A surface that mixes aromatic rings, aliphatic side chains, polar groups and charges poses a chemical problem: a binder must cover the greasy parts without stranding polar atoms away from water. Here that surface belongs to an ATP-binding cassette domain-containing protein from the Terrabacteria group, and the binder is a 67-residue minibinder. Every structure, and every gain, loss or tie, is a computational estimate rather than a measurement.

The target sequence is: QVELLQKKPTSLVNRKLSCLNFKKVYEKNIIFDFSIGFDPGINFIIGKNGVGKSTFINLLMGLTRGKGEVFYNGGKVKKRYENIFAVMQDVNYQLFTESVWQELSTVTKDDGLKDEILKTINLSSKKGIHPSSLSGGEKQRLLIGMAMLSQKPIIVFDEPTSGLCKMQMDILIGFLNQMVEQGKTIIIITHDFEFIKQCDGAIYEFLK

The starting binder is: QEVDLDFDQVEDAVEVFLNENPDIAQVLGLVDMPDGTLQPLSVLIKRDGDDITVKGKAFPPEDPDDQ

Predicted starting complex, target first:
């Protein structure tokens, strides 16, 4: 049985994002069976491997089957992909098109915003480059730029500091703070306590 | 790993695409495959003239032993 601790809401009606009666079972084992709510800003999910962190994010995003409902700003979320932008640990599953510019075009038609975001993420010189030619860090920055341009209010990160040096982590934190300024509700799975210490976020610990 | 998708497998996402009328969109979803498996996918929907094209890129299935 899995329990949630720390900053568990007493009333989900006041939370910007509510996950009600989330339940996931694998091969007759209950992975989790709880309700949880999140407010705007950074929300960390921590816990031991095998406790259900990635499974929770997959259920939230509609990428696995399970029970429960999602409410955002008091309204039921029917199509998860309309409200949630994901930056997964392996970014290659999300980069599809023939150029960096076209990846940004999946988010907006506004050429001015696309040029502006390329400057922000330091990829202006890579606009015509095929995404497969980008470094892992460049691919991550591209997806973050897409998240920042997105009108989607919920942003999910799966282990975003894996493989990052200190400088790259500081850059990521800067982008997260910009998304907080946009009013995003950001959910981050991580084991990186140095990262958590440098951010102003809520902490949810998943327990077996 | 790219997969070919039938229009019917992503019908809800294509309906939204047509209503919002963008040139290109990407969505995440869970799709029933012809072999009976459930496949989490990233789906690209693109307008090419009068046609709509759909491509999928598979995420690995969730491994309970990994979390």

Each variant carries substitutions in the binder and is compared with the incumbent, the best design so far. The first incumbent is the starting binder, which cannot be placed reliably on the target.

Do tyrosine in place of Asn21, glycine in place of Leu28 and aspartate in place of Gln67 strengthen binding? Leu28 lies in the first strand and the others in loops, all without dependable contacts. No, predicted binding gets weaker. The variant's position is also uncertain, so contacts cannot explain the loss, and the incumbent stays.

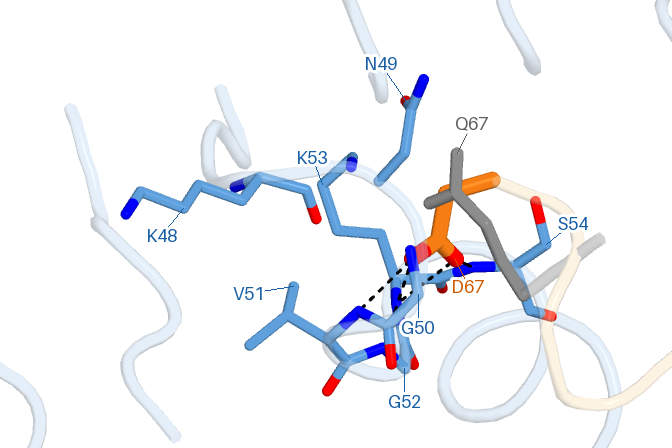
Aspartate in place of binder Gln67 near target residues Lys48 to Ser54, with the old side chain gray, the new one orange and the target's residues blue. Here and below, any dashes link polar atoms that lie close in one sampled model; the description keeps to bonds found in a majority of the models.

Is the effect on affinity of asparagine in place of Asp32, a first-strand residue with no assignable partner, positive, negative or null? Null, by the prediction. Removing the charge while keeping the shape leaves the binder's position unresolved, and the substitution is not kept.

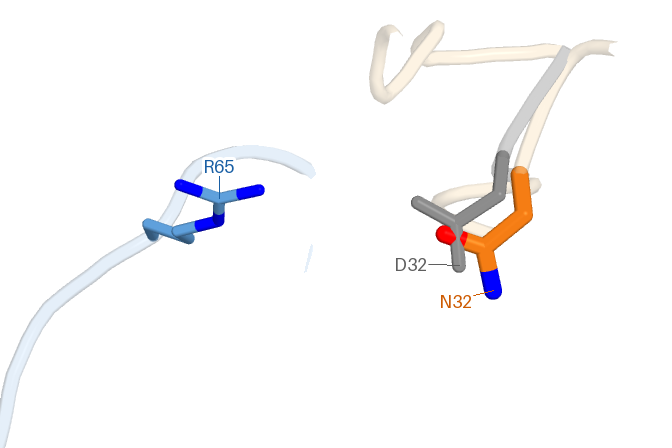
Asparagine in place of binder Asp32, with target Arg65.

What is the verdict on asparagine in place of Gln26, another first-strand residue without established contacts: a help, a hindrance or neither? A predicted help, and this variant becomes the incumbent. The binder now settles into a credible position, where Asn26 hydrogen-bonds to the backbone of target Gln94 and rests against target Thr106. Asparagine offers the same amide as glutamine on a shorter, less flexible arm, which probably suits the distance to that backbone.

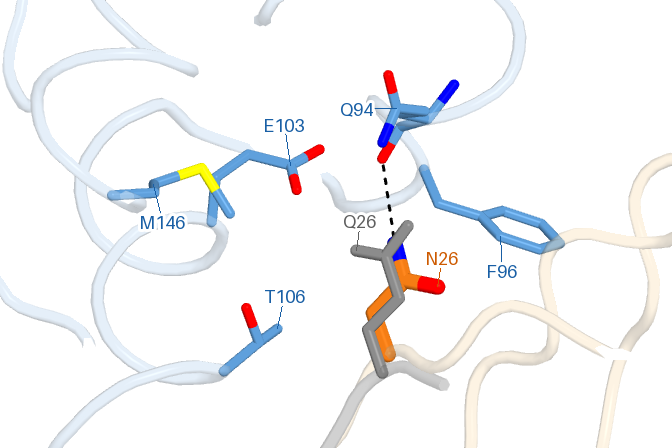
Asparagine in place of binder Gln26, with target Gln94, Phe96 and Thr106.

Do methionine in place of Asp12, tryptophan in place of Lys57 and asparagine in place of Ala58 strengthen the binder's hold? Asp12, in the helix, lies against target Lys79. In the third strand, Lys57 hydrogen-bonds to the backbone of target Asn92 and Leu95 and packs against target Tyr93 and Phe96, while Ala58 grazes that tyrosine. No, predicted binding gets much weaker, and the variant is discarded. It has no reliable placement. Losing the lysine's hydrogen bonds is a plausible cause, but the substitutions cannot be judged separately.

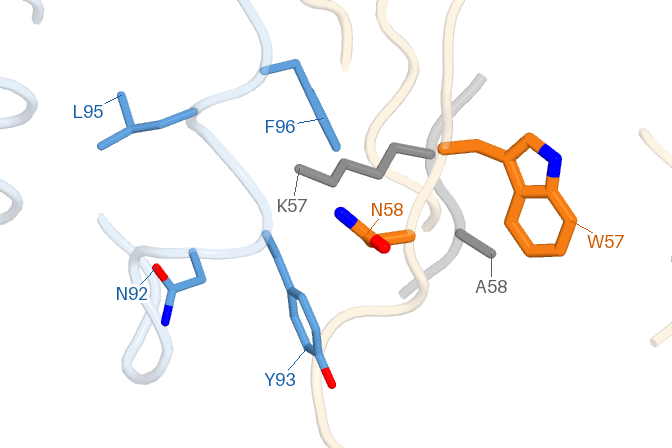
Tryptophan and asparagine in place of binder Lys57 and Ala58, with target Asn92, Tyr93, Leu95 and Phe96.

Does glutamate in place of Val16, a helix residue resting against target Lys79, strengthen binding? No, computed binding weakens, so valine stays. The binder's position becomes uncertain. Although an acid might pair with the lysine, it also removes a nonpolar surface and brings negative charge toward target Glu82, and those costs may dominate.

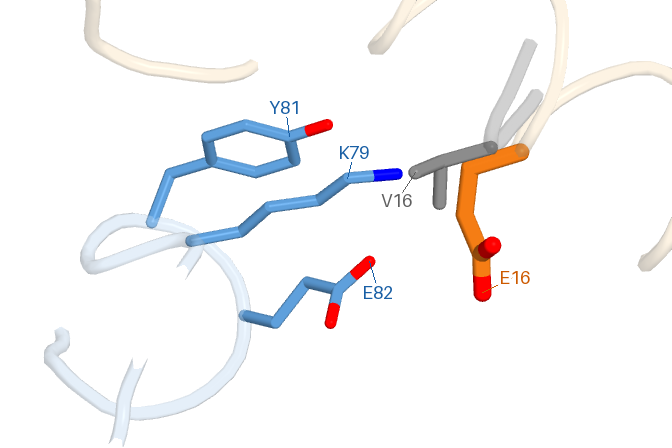
Glutamate in place of binder Val16, with target Lys79, Tyr81 and Glu82.

Is the effect of glutamate in place of Lys57 positive, negative or null? This lysine bonds to the backbone of target Asn92 and Leu95, alongside target Tyr93 and Phe96. The predicted effect is negative, and the incumbent stands. No dependable binding arrangement emerges. Lysine donates hydrogen bonds, presumably to backbone carbonyl oxygens here, whereas a carboxylate can only accept them and would be repelled by those oxygens.

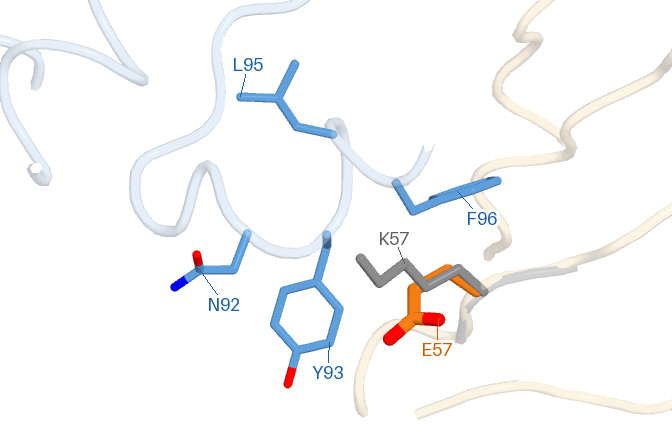
Glutamate in place of binder Lys57, with target Asn92, Tyr93, Leu95 and Phe96.

Would you call valine in place of Leu44 a help, a hindrance or neither? The leucine reaches from the second strand to target Phe96 and Thr97. A hindrance, in the model, so it is dropped. The variant cannot be positioned with confidence. Valine is also hydrophobic, but it is shorter and branches next to the backbone, so it may cover this patch less fully.

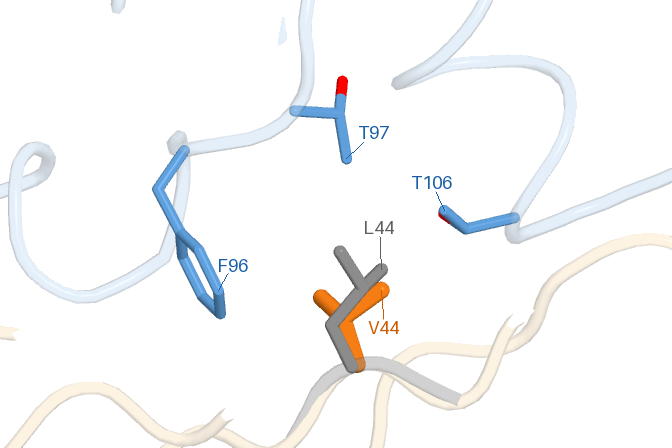
Valine in place of binder Leu44, with target Phe96, Thr97 and Thr106.

Does tyrosine in place of Leu44, at that same contact with target Phe96 and Thr97, tighten the binder's hold? No, the expected binding is weaker, and leucine remains. Again the placement is unreliable. With both a smaller and a larger side chain faring worse, this spot seems to favor leucine's particular size and shape.

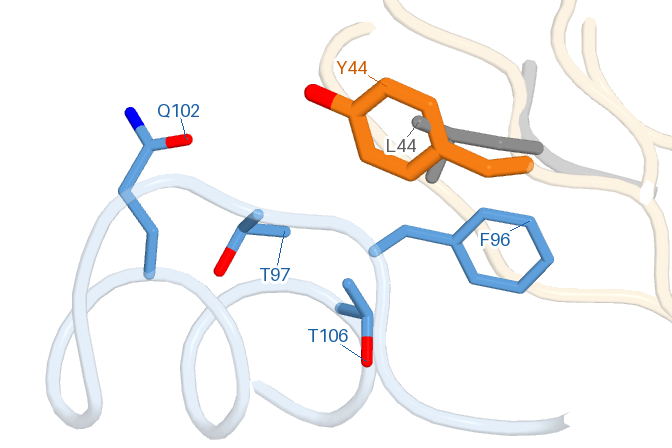
Tyrosine in place of binder Leu44, with target Phe96, Thr97, Gln102 and Thr106.

Do glutamate in place of Asp12, leucine in place of Ile24 and asparagine in place of Ser42 strengthen binding? Asp12 touches target Lys79, Ile24 in the first strand meets target Gln102, Ser105 and Thr106, and Ser42 in the second lies against target Phe96. No, predicted binding gets weaker, and none is kept. The binder loses its well-defined position. Modest changes of shape at several contacts may add up, though none is isolated.

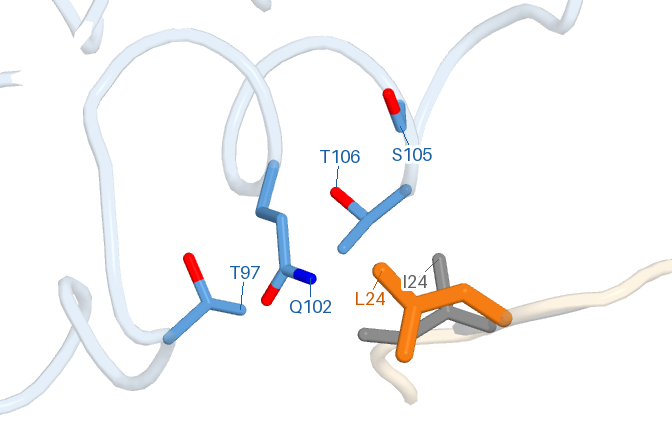
Leucine in place of binder Ile24, with target Thr97, Gln102, Ser105 and Thr106.

Is the effect of methionine in place of Gly29 positive, negative or null? This first-strand glycine only brushes target Gly62 and Leu63. Strongly positive, as predicted affinity goes, and the variant becomes the incumbent, with Asn26 retained. Met29 packs against target Tyr81. Elsewhere, binder Val16 gains contact with target Glu82, and binder Leu28 with target Gln94. The flexible, nonpolar side chain probably fills space beside the aromatic ring, and replacing glycine may also steady the strand.

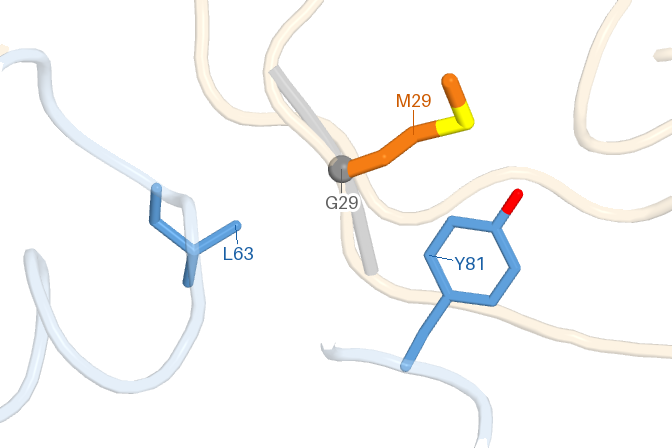
Methionine in place of binder Gly29, with target Leu63 and Tyr81.

What is your verdict on asparagine in place of Glu20, aspartate in place of Pro22 and leucine in place of Pro61? Glu20, in the helix, sits near the like charge of target Glu82. Of the loop prolines, Pro22 skims target Lys109 and Pro61 has no lasting partner. A help, by the calculation, and all three pass into the new incumbent. Asn20 makes no steady contact, Asp22 still only skims the lysine, and Leu61 packs against target Asn58 and Leu63. Binder Phe59 gains contact with target Gln94, while binder Leu28 loses it. Binder Lys57 also leaves target Tyr93, and binder Glu62 loses its hydrogen bond to target Thr64. Relief of repulsion and added nonpolar packing are both plausible reasons, but neither is tested alone.

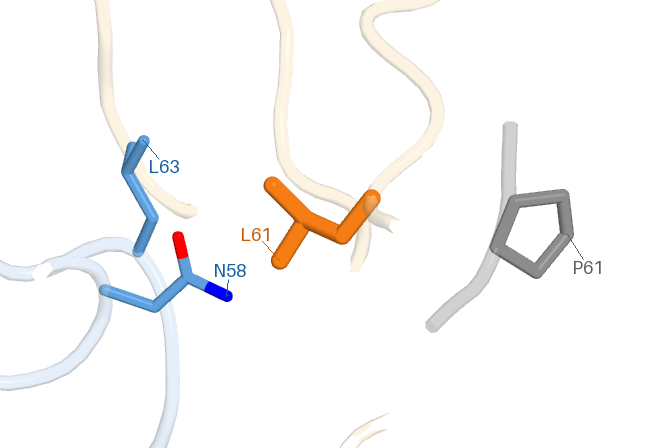
Leucine in place of binder Pro61, with target Asn58 and Leu63 and the old binder laid onto the new pose.

Does glutamate in place of Asp48, a second-strand residue with no persistent target contact, strengthen the binder's hold? No, modelled binding stays roughly where it is, and the incumbent is unchanged. Glu48 finds no partner either, although binder Ile24 loses touch with target Gln102. Lengthening an acid away from the interface probably matters little.

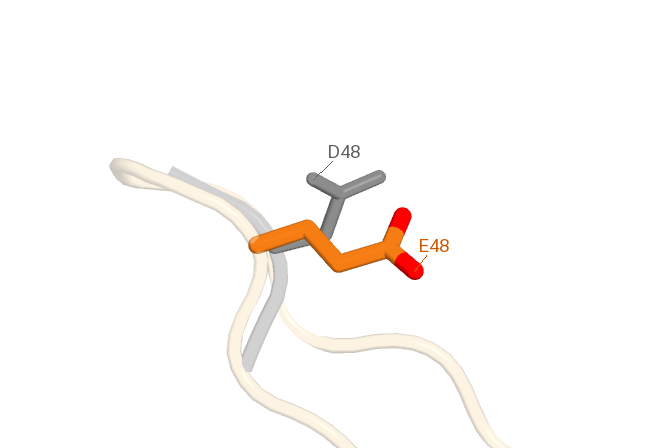
Glutamate in place of binder Asp48, with no target residue close enough to be drawn.

Does isoleucine in place of Lys57 strengthen binding? In this incumbent, the lysine still bonds to the backbone of target Asn92 and Leu95 and lies against target Phe96. No, predicted binding gets far weaker, and the substitution is rejected. Ile57 packs against target Tyr93 and Phe96, but the hydrogen bonds vanish and the binder shifts. Binder Gln9 now bonds to the backbone of target Met61 and touches target Gly62 and Leu63, while binder Glu2, Met29 and Leu30 lose their respective contacts with target Phe96, Tyr81 and Thr64. All the replacements at position 57 suggest that its long, positively charged donor helps anchor the interface.

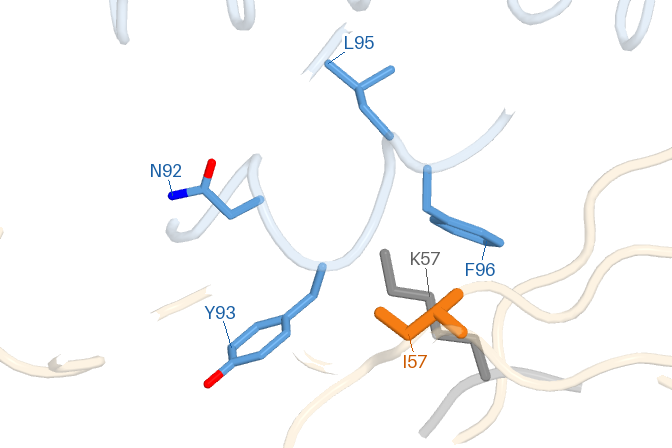
Isoleucine in place of binder Lys57, with target Asn92, Tyr93, Leu95 and Phe96.

Is the combined effect of isoleucine in place of Leu28, valine in place of Leu44 and serine in place of Gln67 positive, negative or null? Leu28 touches target Leu63, Leu44 covers target Phe96 and Thr97, and Gln67 grazes target Lys48, Asn49, Gly50 and Ser54. Negative, the model predicts, so the incumbent stays. Ile28 keeps target Leu63 and adds target Gln94, Val44 no longer reaches target Thr97, and Ser67 brushes only target Gly50. Binder Ser42 gains contact with target Phe96, but binder Glu2 and Lys55 lose it, and binder Lys57 gives up its bond to target Leu95. This fits the earlier result for valine alone, though the other substitutions may contribute.

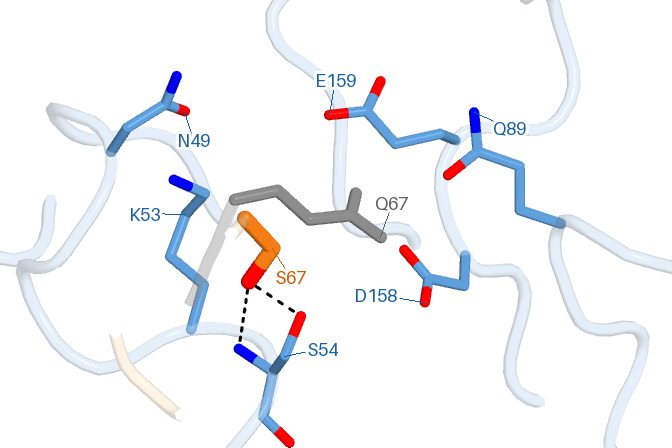
Serine in place of binder Gln67, with target Asn49, Lys53, Ser54 and Gln89.

Are serine in place of Asn21, proline in place of Ser42 and threonine in place of Asp65 a help, a hindrance or neither? Asn21 bonds through its backbone to target Lys109, and Ser42 now only grazes target Tyr93 and Phe96. Asp65, in a loop, lightly touches target Tyr26, Ile31, Gly50 to Gly52 and Thr55. A predicted hindrance, and none is kept. Ser21 preserves the backbone bond, Pro42 packs against both aromatic rings, and Thr65 skims target Thr55 and Asn58. Binder Asp66 gains target Tyr26, but binder Phe59 loses target Leu63, Met88 and Gln94. That loss may outweigh the new packing, although no single substitution can be blamed.

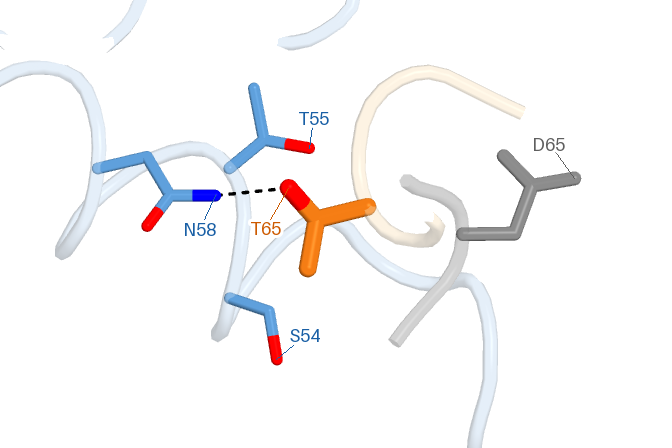
Threonine in place of binder Asp65, with target Ser54, Thr55 and Asn58 and the old binder laid onto the new pose.

The best design overall carries Asn20, Asp22, Asn26, Met29 and Leu61. It is predicted to bind far better than the start, with a confidently modelled interface.

Its sequence is: QEVDLDFDQVEDAVEVFLNNNDDIANVLMLVDMPDGTLQPLSVLIKRDGDDITVKGKAFPLEDPDDQ

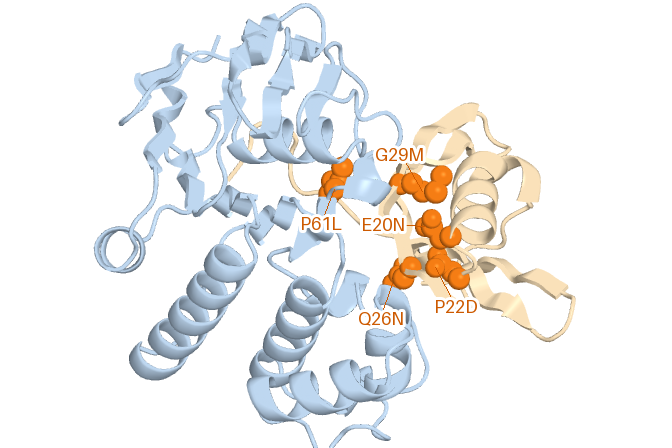
The whole final complex, with the target pale blue, the binder pale orange and the side chains that differ from the start as orange spheres.

Against this target, the predictions favor hydrogen bonds to its backbone, surrounded by well-fitted nonpolar packing. On the binder, that means lysine at 57 for target Asn92 and Leu95, the short amide of asparagine at 26 for target Gln94, methionine at 29 against target Tyr81, and leucine at 44 against target Phe96 and Thr97. Valine at 16 is preferred to an acid beside target Lys79 and Glu82. Less directly supported are phenylalanine at 59, leucine at 61 near target Leu63, and a neutral residue at 20. The predictions argue against swapping the donor at 57 for an acid or a hydrophobe, shrinking or enlarging Leu44, and gaining new contacts at the expense of established ones.